# Designing a nanobody against an iron-sulfur cluster assembly accessory protein

The target is an iron-sulfur cluster assembly accessory protein from Armatimonadota, possibly a single domain of it.

Target sequence: MSEMTLDRNIETTPSIVTLTPAAISQVRYLLQKKGNPALGLRLGVKGGGCSGLSYVMNLEENPTEKDHTYEVEGVRVFVDKKSATFLEGVTLDYSTRNLLEGGWVWSNPNAARGCGCGTSFTPK

Starting nanobody, numbered sequentially along the chain: QVQLVESGGGLVRTGGSLRLSCAASGSLSSFYLVKWYRQAPGLQREWIATIGSRGLTDYASSVEGRFTGSRENEETVYLYLNNLEPEDTAVYYCEVYDLIYDRSYWGQGTQVTVSS

Predicted complex (target, then binder):
């Protein structure tokens, strides 16, 4: 019972950001490497960056009441409700063939424009 | 790139107290799990505390009950060192992990010296 909000009858949100199998594998690898597989993946957006909004990726212990939470193959994903409006339909991939931004690749059909680095976007 | 700066070290008598801080500049996407380590001369670096994103903490047995970690905000954490003993003399470091690049960032360290 480590999570204060997820006991019973908790509504689970469908995936907001789709994680490819490669992204899932990389997150699971990093969680095992850091020795804390109980951590979840924070995905969000913040103001700034070359195109107006920047993607956020982090490891966090617990969601808050302001988060949507879902799980994919044992990886808990936290997306705050404000960020979710910008991230629905986004795919997060991981590729060792492109090491820009650590190999993480964002595919955002809702972006009017992305930056050349792939870490920021202009919303529609 | 993240830069970490530890501060708050100094000379203190046995039984005294200090407050160390670890502050980040630059991108803050990874400033959620902050680990504290210390290294006495001639010894290996020792993990002593972990401070999570919501201020949840875990401690090495050697400091549990005497050291207390807290998070001030998304850019700053503190480590309160109480009931200090000469054996606590060391350089104290903070470390933050950057998930995107699978890389740790370290501060320069802050010296704590506990006199008899």
């Amino acid at each position: 019972m480590s999570e204060m909000t997820l006991d019973r009858n908790i509504e689970t949100t469908p995936s907001i950001v789709t994680l490819t199998p490669a992204a899932i594998s990389q997150v699971r690898y990093l969680l095992q490497k850091k020795g804390n597989p109980a951590l979840g993946l924070r995905l969000g957006v913040k103001g700034g960056g070359c195109s107006g909004l920047s993607y956020v990726m982090n490891l966090e212990e617990n969601p808050t009441e302001k988060d949507h939470t879902y799980e994919v193959e044992g990886v808990r994903v936290f997306v705050d409700k404000k960020s979710a409006t910008f991230l629905e339909g986004v795919t997060l991939d991981y590729s060792t063939r492109n090491l820009l931004e650590g190999g993480w690749v964002w595919s955002n059909p809702n972006a009017a424009r992305g930056c050349g680095c792939g870490t920021s976007f202009t919303p529609k | 790139q993240v830069q970490l700066v530890e501060s708050g070290g100094g000379l203190v008598r046995t039984g005294g107290s200090l407050r160390l801080s670890c502050a980040a500049s630059g991108s803050l996407s990874s400033f959620y799990l902050v680990k504290w380590y210390r290294q006495a001369p001639g010894l290996q670096r020792e993990w002593i505390a972990t401070i999570g994103s919501r201020g949840l903490t875990d401690y090495a047995s050697s400091v549990e009950g005497r050291f207390t970690g807290s998070r001030e905000n998304e850019e700053t954490v503190y480590l309160y060192l109480n009931n200090l003993e000469p054996e606590d003399t060391a350089v104290y470091y903070c470390e933050v992990y950057d998930l995107i690049y699978d890389r740790s960032y370290w501060g320069q360290g802050t010296q704590v010296t506990v006199s008899s």

All structures and outcomes below are computed predictions, and none has been checked by experiment.

## Candidate 1: S30R, L56F and Y97E

With S30R, L56F and Y97E, the nanobody scores below the starting design. Its Ser30 (CDR1) and Leu56 (CDR2) originally just graze target Asn58 and Asn62, respectively, while Tyr97 (CDR3) rests against target Lys34. Glutamate could in principle pair with that lysine, but it gives up a broad aromatic surface. The candidate has no reliable binding pose, so the cause is unclear.

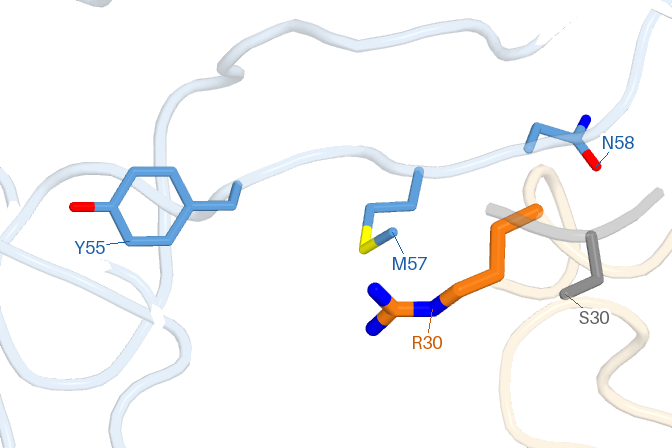
S30R near target Tyr55, Met57 and Asn58, with the old side chain in gray, the new one in orange and target residues in blue. Dashes in these pictures mark polar contacts in a single prediction; the description keeps to bonds found in a majority of the models.

## Candidate 2: S27N, G52R and L56Y

Predicted binding is weaker with S27N, G52R and L56Y. In the starting nanobody, Ser27 makes no lasting target contact, and Gly52 and Leu56 only brush target Glu61 and Asn62. Both CDR2 substitutions add bulk, which may crowd this edge of the site, although no dependable pose emerges to confirm it.

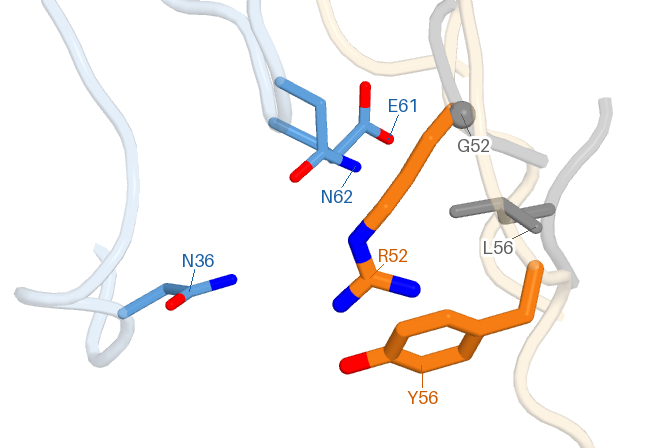
L56Y and G52R, overlaid on the earlier pose, near target Asn36, Glu61 and Asn62.

## Candidate 3: L56P and Y101W

Predicted affinity increases with L56P and Y101W. The nanobody's Pro56 settles against target Asn62, which leucine hardly reached. Its Trp101 loses tyrosine's hydrogen bond to target Glu101, but still covers that residue and Gly102 and extends to Leu100. Elsewhere, nanobody Glu95 gains a salt bridge to target Lys34, and nanobody Tyr97 reaches target Leu59.

Closer packing may explain the gain, though neither substitution can be credited alone. Both are carried forward in what is now the current lead.

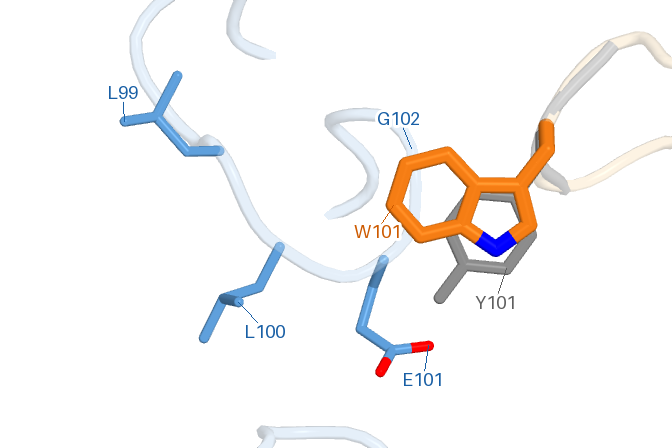
Y101W beside target Leu99, Leu100, Glu101 and Gly102.

## Candidate 4: Y32I and D58E

The pair Y32I and D58E scores far below the current lead. Before the change, nanobody Tyr32 lies against target Asn58, and nanobody Asp58 sits near the like-charged target Glu61. Branched isoleucine may fit CDR1 poorly, and glutamate keeps the negative charge on a longer arm. Both explanations are tentative because the complex cannot be modelled with confidence.

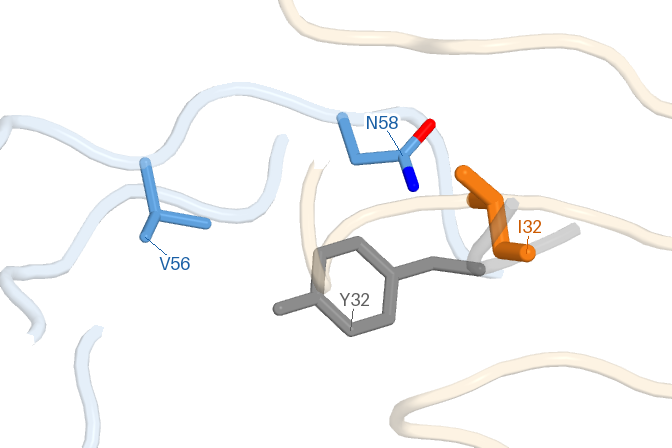
Y32I, overlaid on the earlier pose, near target Val56 and Asn58.

## Candidate 5: L33K, Y97F and L99P

Combining L33K, Y97F and L99P makes predicted binding much weaker. All three original side chains touch target Leu59, and nanobody Leu99 also meets target Leu30, Met57 and Asn58. Lysine brings charge to this largely nonpolar patch, proline constrains the CDR3 backbone, and phenylalanine drops a hydroxyl. Any of these could contribute to the loss of a well-defined pose.

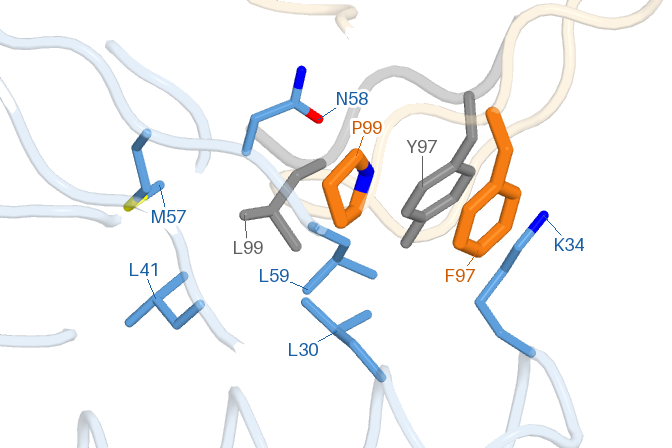
L99P and Y97F, overlaid on the earlier pose, with target Leu30, Lys34, Leu41, Met57, Asn58 and Leu59.

## Candidate 6: L99K and I100V

Predicted affinity decreases sharply with L99K and I100V. In the current lead, Leu99 occupies the nonpolar patch, while Ile100 contacts target Glu101 and Trp104 and hydrogen-bonds to the latter through its backbone. The candidate's placement is uncertain. Burying a lysine charge would probably be costly, and the shorter valine may also lose some packing.

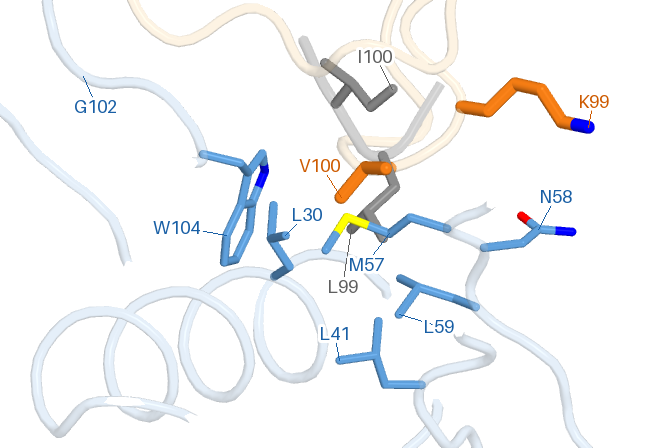
L99K and I100V with target Leu30, Leu41, Met57, Asn58, Leu59, Gly102 and Trp104.

## Candidate 7: S30D and L99Y

A candidate carrying S30D and L99Y scores well below the current lead. The nanobody's Ser30 has little contact to lose, whereas its Leu99 is nestled among target Leu30, Met57, Asn58 and Leu59. A rigid tyrosine ring may not fit there, but without a trustworthy pose the new aspartate cannot be ruled out.

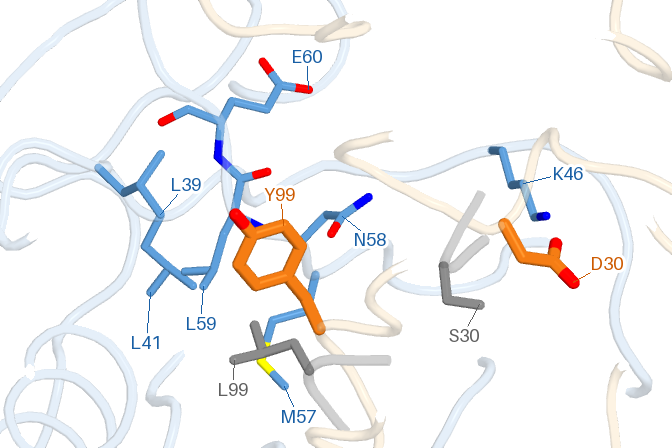
L99Y and S30D, overlaid on the earlier pose, with target Leu39, Leu41, Lys46, Met57, Asn58, Leu59 and Glu60.

## Candidate 8: S29R, L99M and S104T

With S29R, L99M and S104T, predicted binding is much stronger. The nanobody's Met99 keeps leucine's contacts and also reaches target Leu41 and Trp104, suggesting that a flexible, unbranched side chain fills the patch more completely. Its Arg29 forms a salt bridge with target Glu101 and touches Thr119, where serine had no steady partner. Its Thr104 loses serine's marginal contact with target Lys34.

Elsewhere, nanobody Arg54 gains a hydrogen bond to the backbone of target Val45, and nanobody Ile100 meets target Met57, while the salt bridge from nanobody Glu95 disappears. The individual contributions are unresolved, and all three substitutions pass into the current lead.

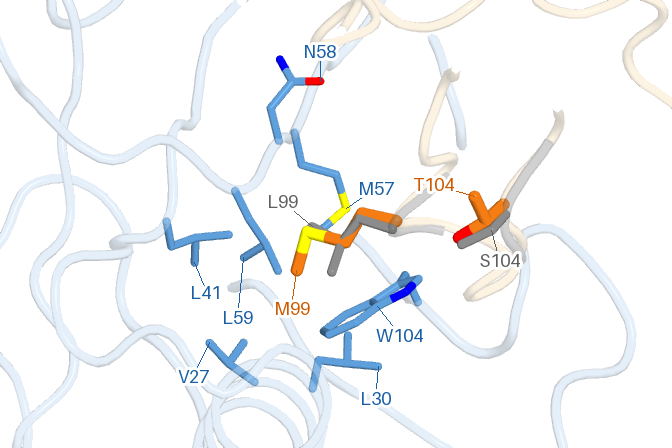
L99M and S104T, shown with target Val27, Leu30, Leu41, Met57, Asn58, Leu59 and Trp104.

## Candidate 9: R29A and Y97L

Introducing R29A and Y97L greatly decreases predicted affinity. Alanine cannot reproduce nanobody Arg29's salt bridge to target Glu101, and leucine may be too short to span target Lys34 and Leu59 as nanobody Tyr97 does. Either loss could matter, and no convincing pose remains to distinguish them.

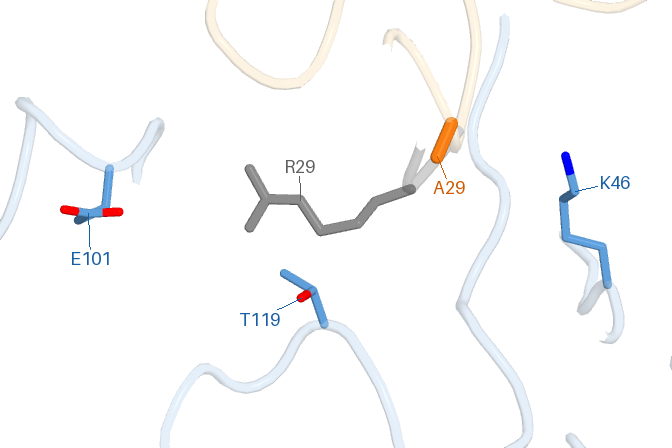
R29A with target Lys46, Glu101 and Thr119.

## Candidate 10: Y32N and I100Y

Together, Y32N and I100Y score below the current lead. Locally, both gain contacts. The nanobody's Asn32 sits against target Asn58, which Tyr32 only skims in the current lead. Its Tyr100 keeps isoleucine's interactions, adds target Gly102 and Thr119, and hydrogen-bonds to the backbone of target Glu101.

However, the nanobody shifts. Its Arg29 loses the salt bridge, its Pro56 leaves target Asn62, and its Arg54 loses the bond to target Val45 and nears the like-charged target Arg42. These losses appear to outweigh the local gains.

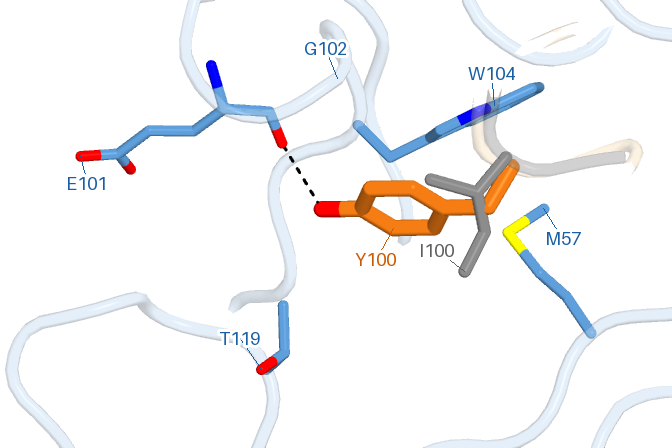
I100Y with target Met57, Glu101, Gly102, Trp104 and Thr119.

## Candidate 11: F31D and G55L

Predicted binding is far weaker with F31D and G55L. In the current lead, Phe31 only lightly touches target Val56 and Asn58, while the Gly55 backbone hydrogen-bonds to target Glu60. Glycine allows close approach and unusual backbone angles, which leucine may prevent. The candidate has no reliable pose, and this comparison cannot separate the two substitutions.

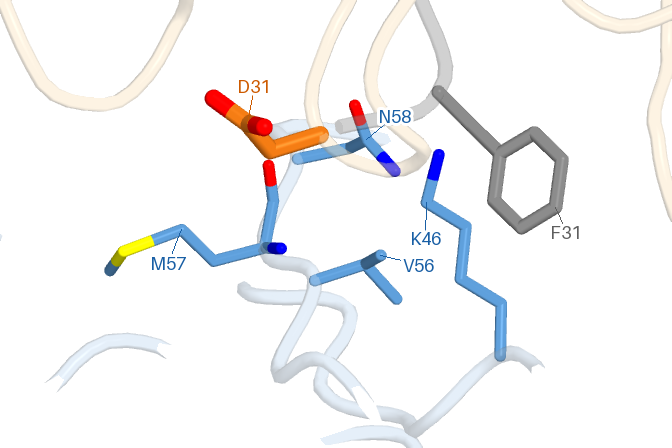
F31D, overlaid on the earlier pose, near target Lys46, Val56, Met57 and Asn58.

## Candidate 12: F31D and W101Y

Pairing F31D with W101Y increases predicted affinity. The nanobody's Asp31 rests on target Val56 and makes a backbone hydrogen bond to target Asn58, so the smaller residue may let CDR1 approach this strand more closely. The restored Tyr101 still covers target Glu101 and Gly102, and its hydroxyl can supply the new hydrogen bond to the backbone of target Leu100.

The gain comes even though nanobody Arg29 loses its salt bridge, and nanobody Glu74 and Ile100 lose contact with target Lys46 and Met57, respectively. Both substitutions join the current lead. Since F31D is tolerated here, G55L is the likelier problem in the previous candidate.

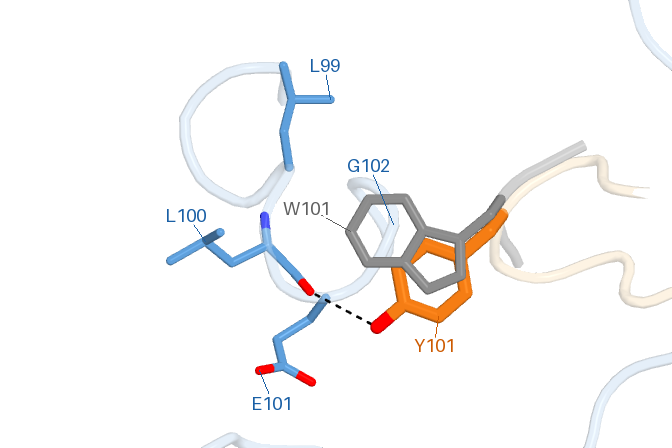
W101Y beside target Leu99, Leu100, Glu101 and Gly102.

## Candidate 13: G55L and Y101P

The combination of G55L and Y101P scores far below the current lead, whose Gly55 lies just within reach of target Arg42, Glu60, Asn62 and Thr64. Leucine may crowd that space, while proline removes the ring and hydroxyl that nanobody Tyr101 presents to the target's Leu100–Gly102 loop. No secure placement is found.

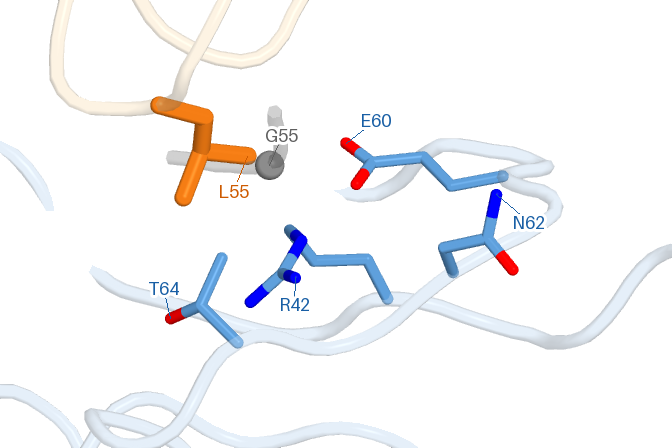
G55L, overlaid on the earlier pose, near target Arg42, Glu60, Asn62 and Thr64.

## Candidate 14: G55D, I100V and Y101D

Predicted affinity drops steeply with G55D, I100V and Y101D. In the current lead, Gly55 is near target Glu60 and Tyr101 lies against target Glu101, so each aspartate could meet a like charge. Valine also trims the side chain that nanobody Ile100 rests on target Trp104. The pose is too uncertain to show which effect dominates.

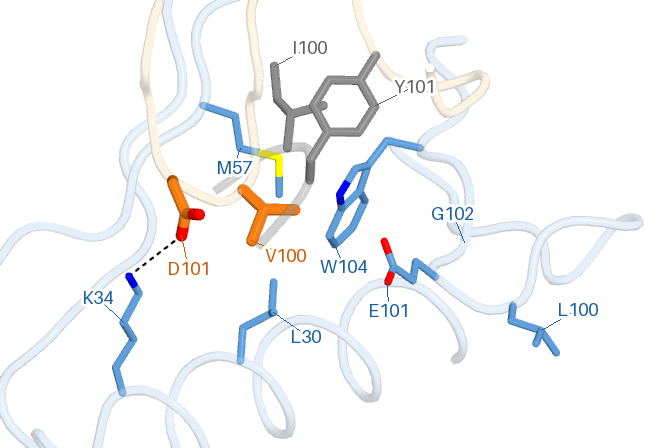
I100V and Y101D with target Leu30, Lys34, Met57, Leu100, Glu101, Gly102 and Trp104.

## Candidate 15: Y97K and M99G

Y97K with M99G gives much weaker predicted binding. Glycine removes the whole side chain with which nanobody Met99 fills the nonpolar patch, and lysine replaces nanobody Tyr97 with a positive charge beside target Lys34. An empty pocket and charge repulsion are both plausible reasons why no clear pose survives.

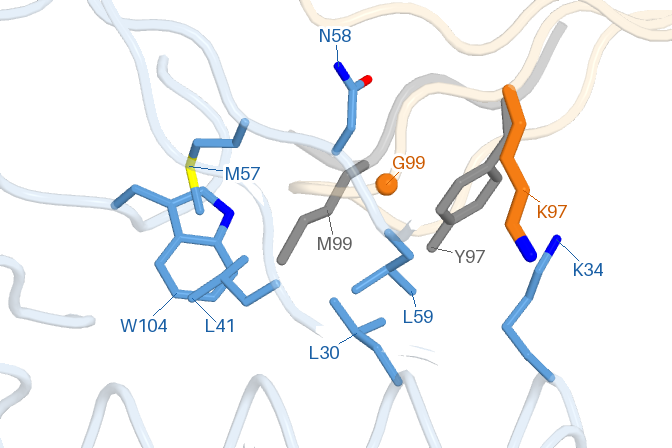
M99G and Y97K, overlaid on the earlier pose, with target Leu30, Lys34, Leu41, Met57, Asn58, Leu59 and Trp104.

## Candidate 16: G55Y and Y97E

With G55Y and Y97E, the nanobody scores far below the current lead. Tyrosine adds a large ring where nanobody Gly55 skirts target Glu60 and its neighbours, and glutamate removes the ring of nanobody Tyr97 from target Lys34 and Leu59. The model cannot place this candidate confidently, and potential charge pairing with Lys34 does not appear to compensate.

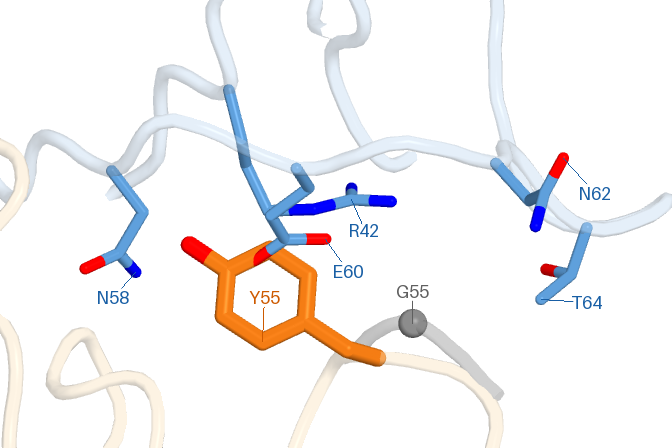
G55Y, overlaid on the earlier pose, near target Arg42, Asn58, Glu60, Asn62 and Thr64.

## Candidate 17: D31Y and D102G

Predicted affinity decreases greatly with D31Y and D102G. The nanobody's Tyr31 keeps none of aspartate's contacts with target Val56 and Asn58. Its Gly102 only grazes target Lys33, where Asp102 formed a salt bridge and also lay against target Leu30. Nanobody Tyr101 loses its hydrogen bond to target Leu100, and a new contact between nanobody Ile100 and target Glu101 seems too little to offset these losses.

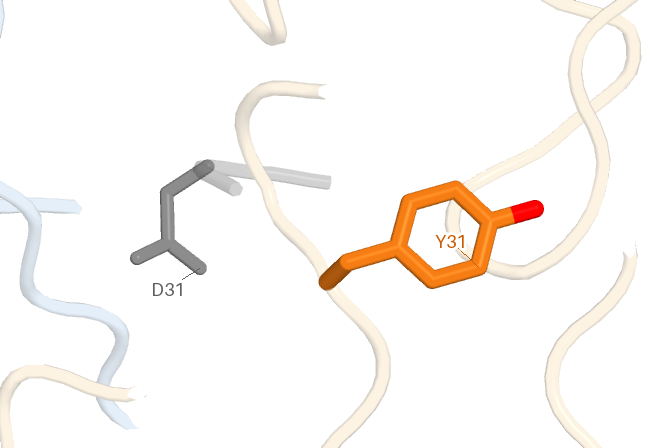
D31Y, with the earlier nanobody overlaid on the new pose and no target residue close enough to be drawn.

## The final design

Candidate 12 is the best overall. It carries S29R, F31D, L56P, L99M and S104T, with position 101 back to tyrosine. It scores far above the starting design, and its interface is predicted with confidence.

Final sequence: QVQLVESGGGLVRTGGSLRLSCAASGSLRSDYLVKWYRQAPGLQREWIATIGSRGPTDYASSVEGRFTGSRENEETVYLYLNNLEPEDTAVYYCEVYDMIYDRTYWGQGTQVTVSS

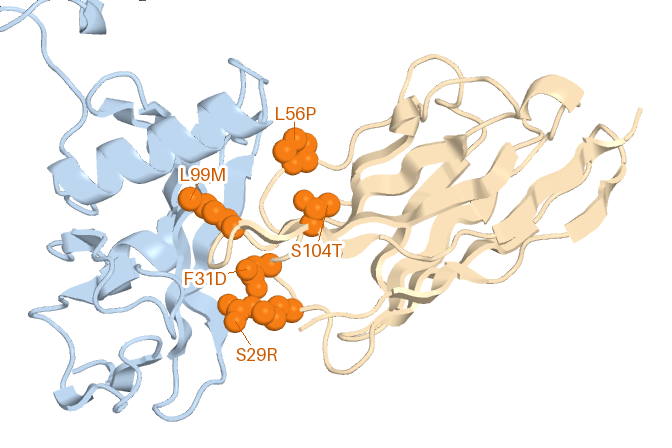
The whole final complex, with the target in pale blue, the nanobody in pale orange and side chains that differ from the start as orange spheres.

## What this target wants from a binder

The predictions favor a CDR3 built around a flexible, nonpolar residue at 99. Methionine there reaches target Leu30, Leu41, Met57, Asn58, Leu59 and Trp104. Around it, the nanobody uses aromatic Tyr97 against target Lys34 and Leu59, aliphatic Ile100 against target Trp104, Tyr101 to cover and hydrogen-bond to the target's Leu100–Gly102 loop, and acidic Asp102 to pair with target Lys33.

In CDR1, they favor a small residue such as Asp31 beside target Val56 and Asn58. Nanobody Arg29 ends up hydrogen-bonded to the backbone of target Tyr55, despite the like charge of nearby target Lys46. In CDR2, they favor Gly55, a compact Pro56 against target Asn62, and Arg54, which forms a salt bridge with target Asp80 and hydrogen bonds to target Val45 and Ser83.

The predictions argue against lysine, proline, tyrosine or glycine at nanobody position 99, replacing Tyr97 or Gly55, removing the charge at 102, and adding bulk at 100 that may displace other contacts. Every candidate combines substitutions, so these preferences are inferences from recurring patterns and modelled contacts.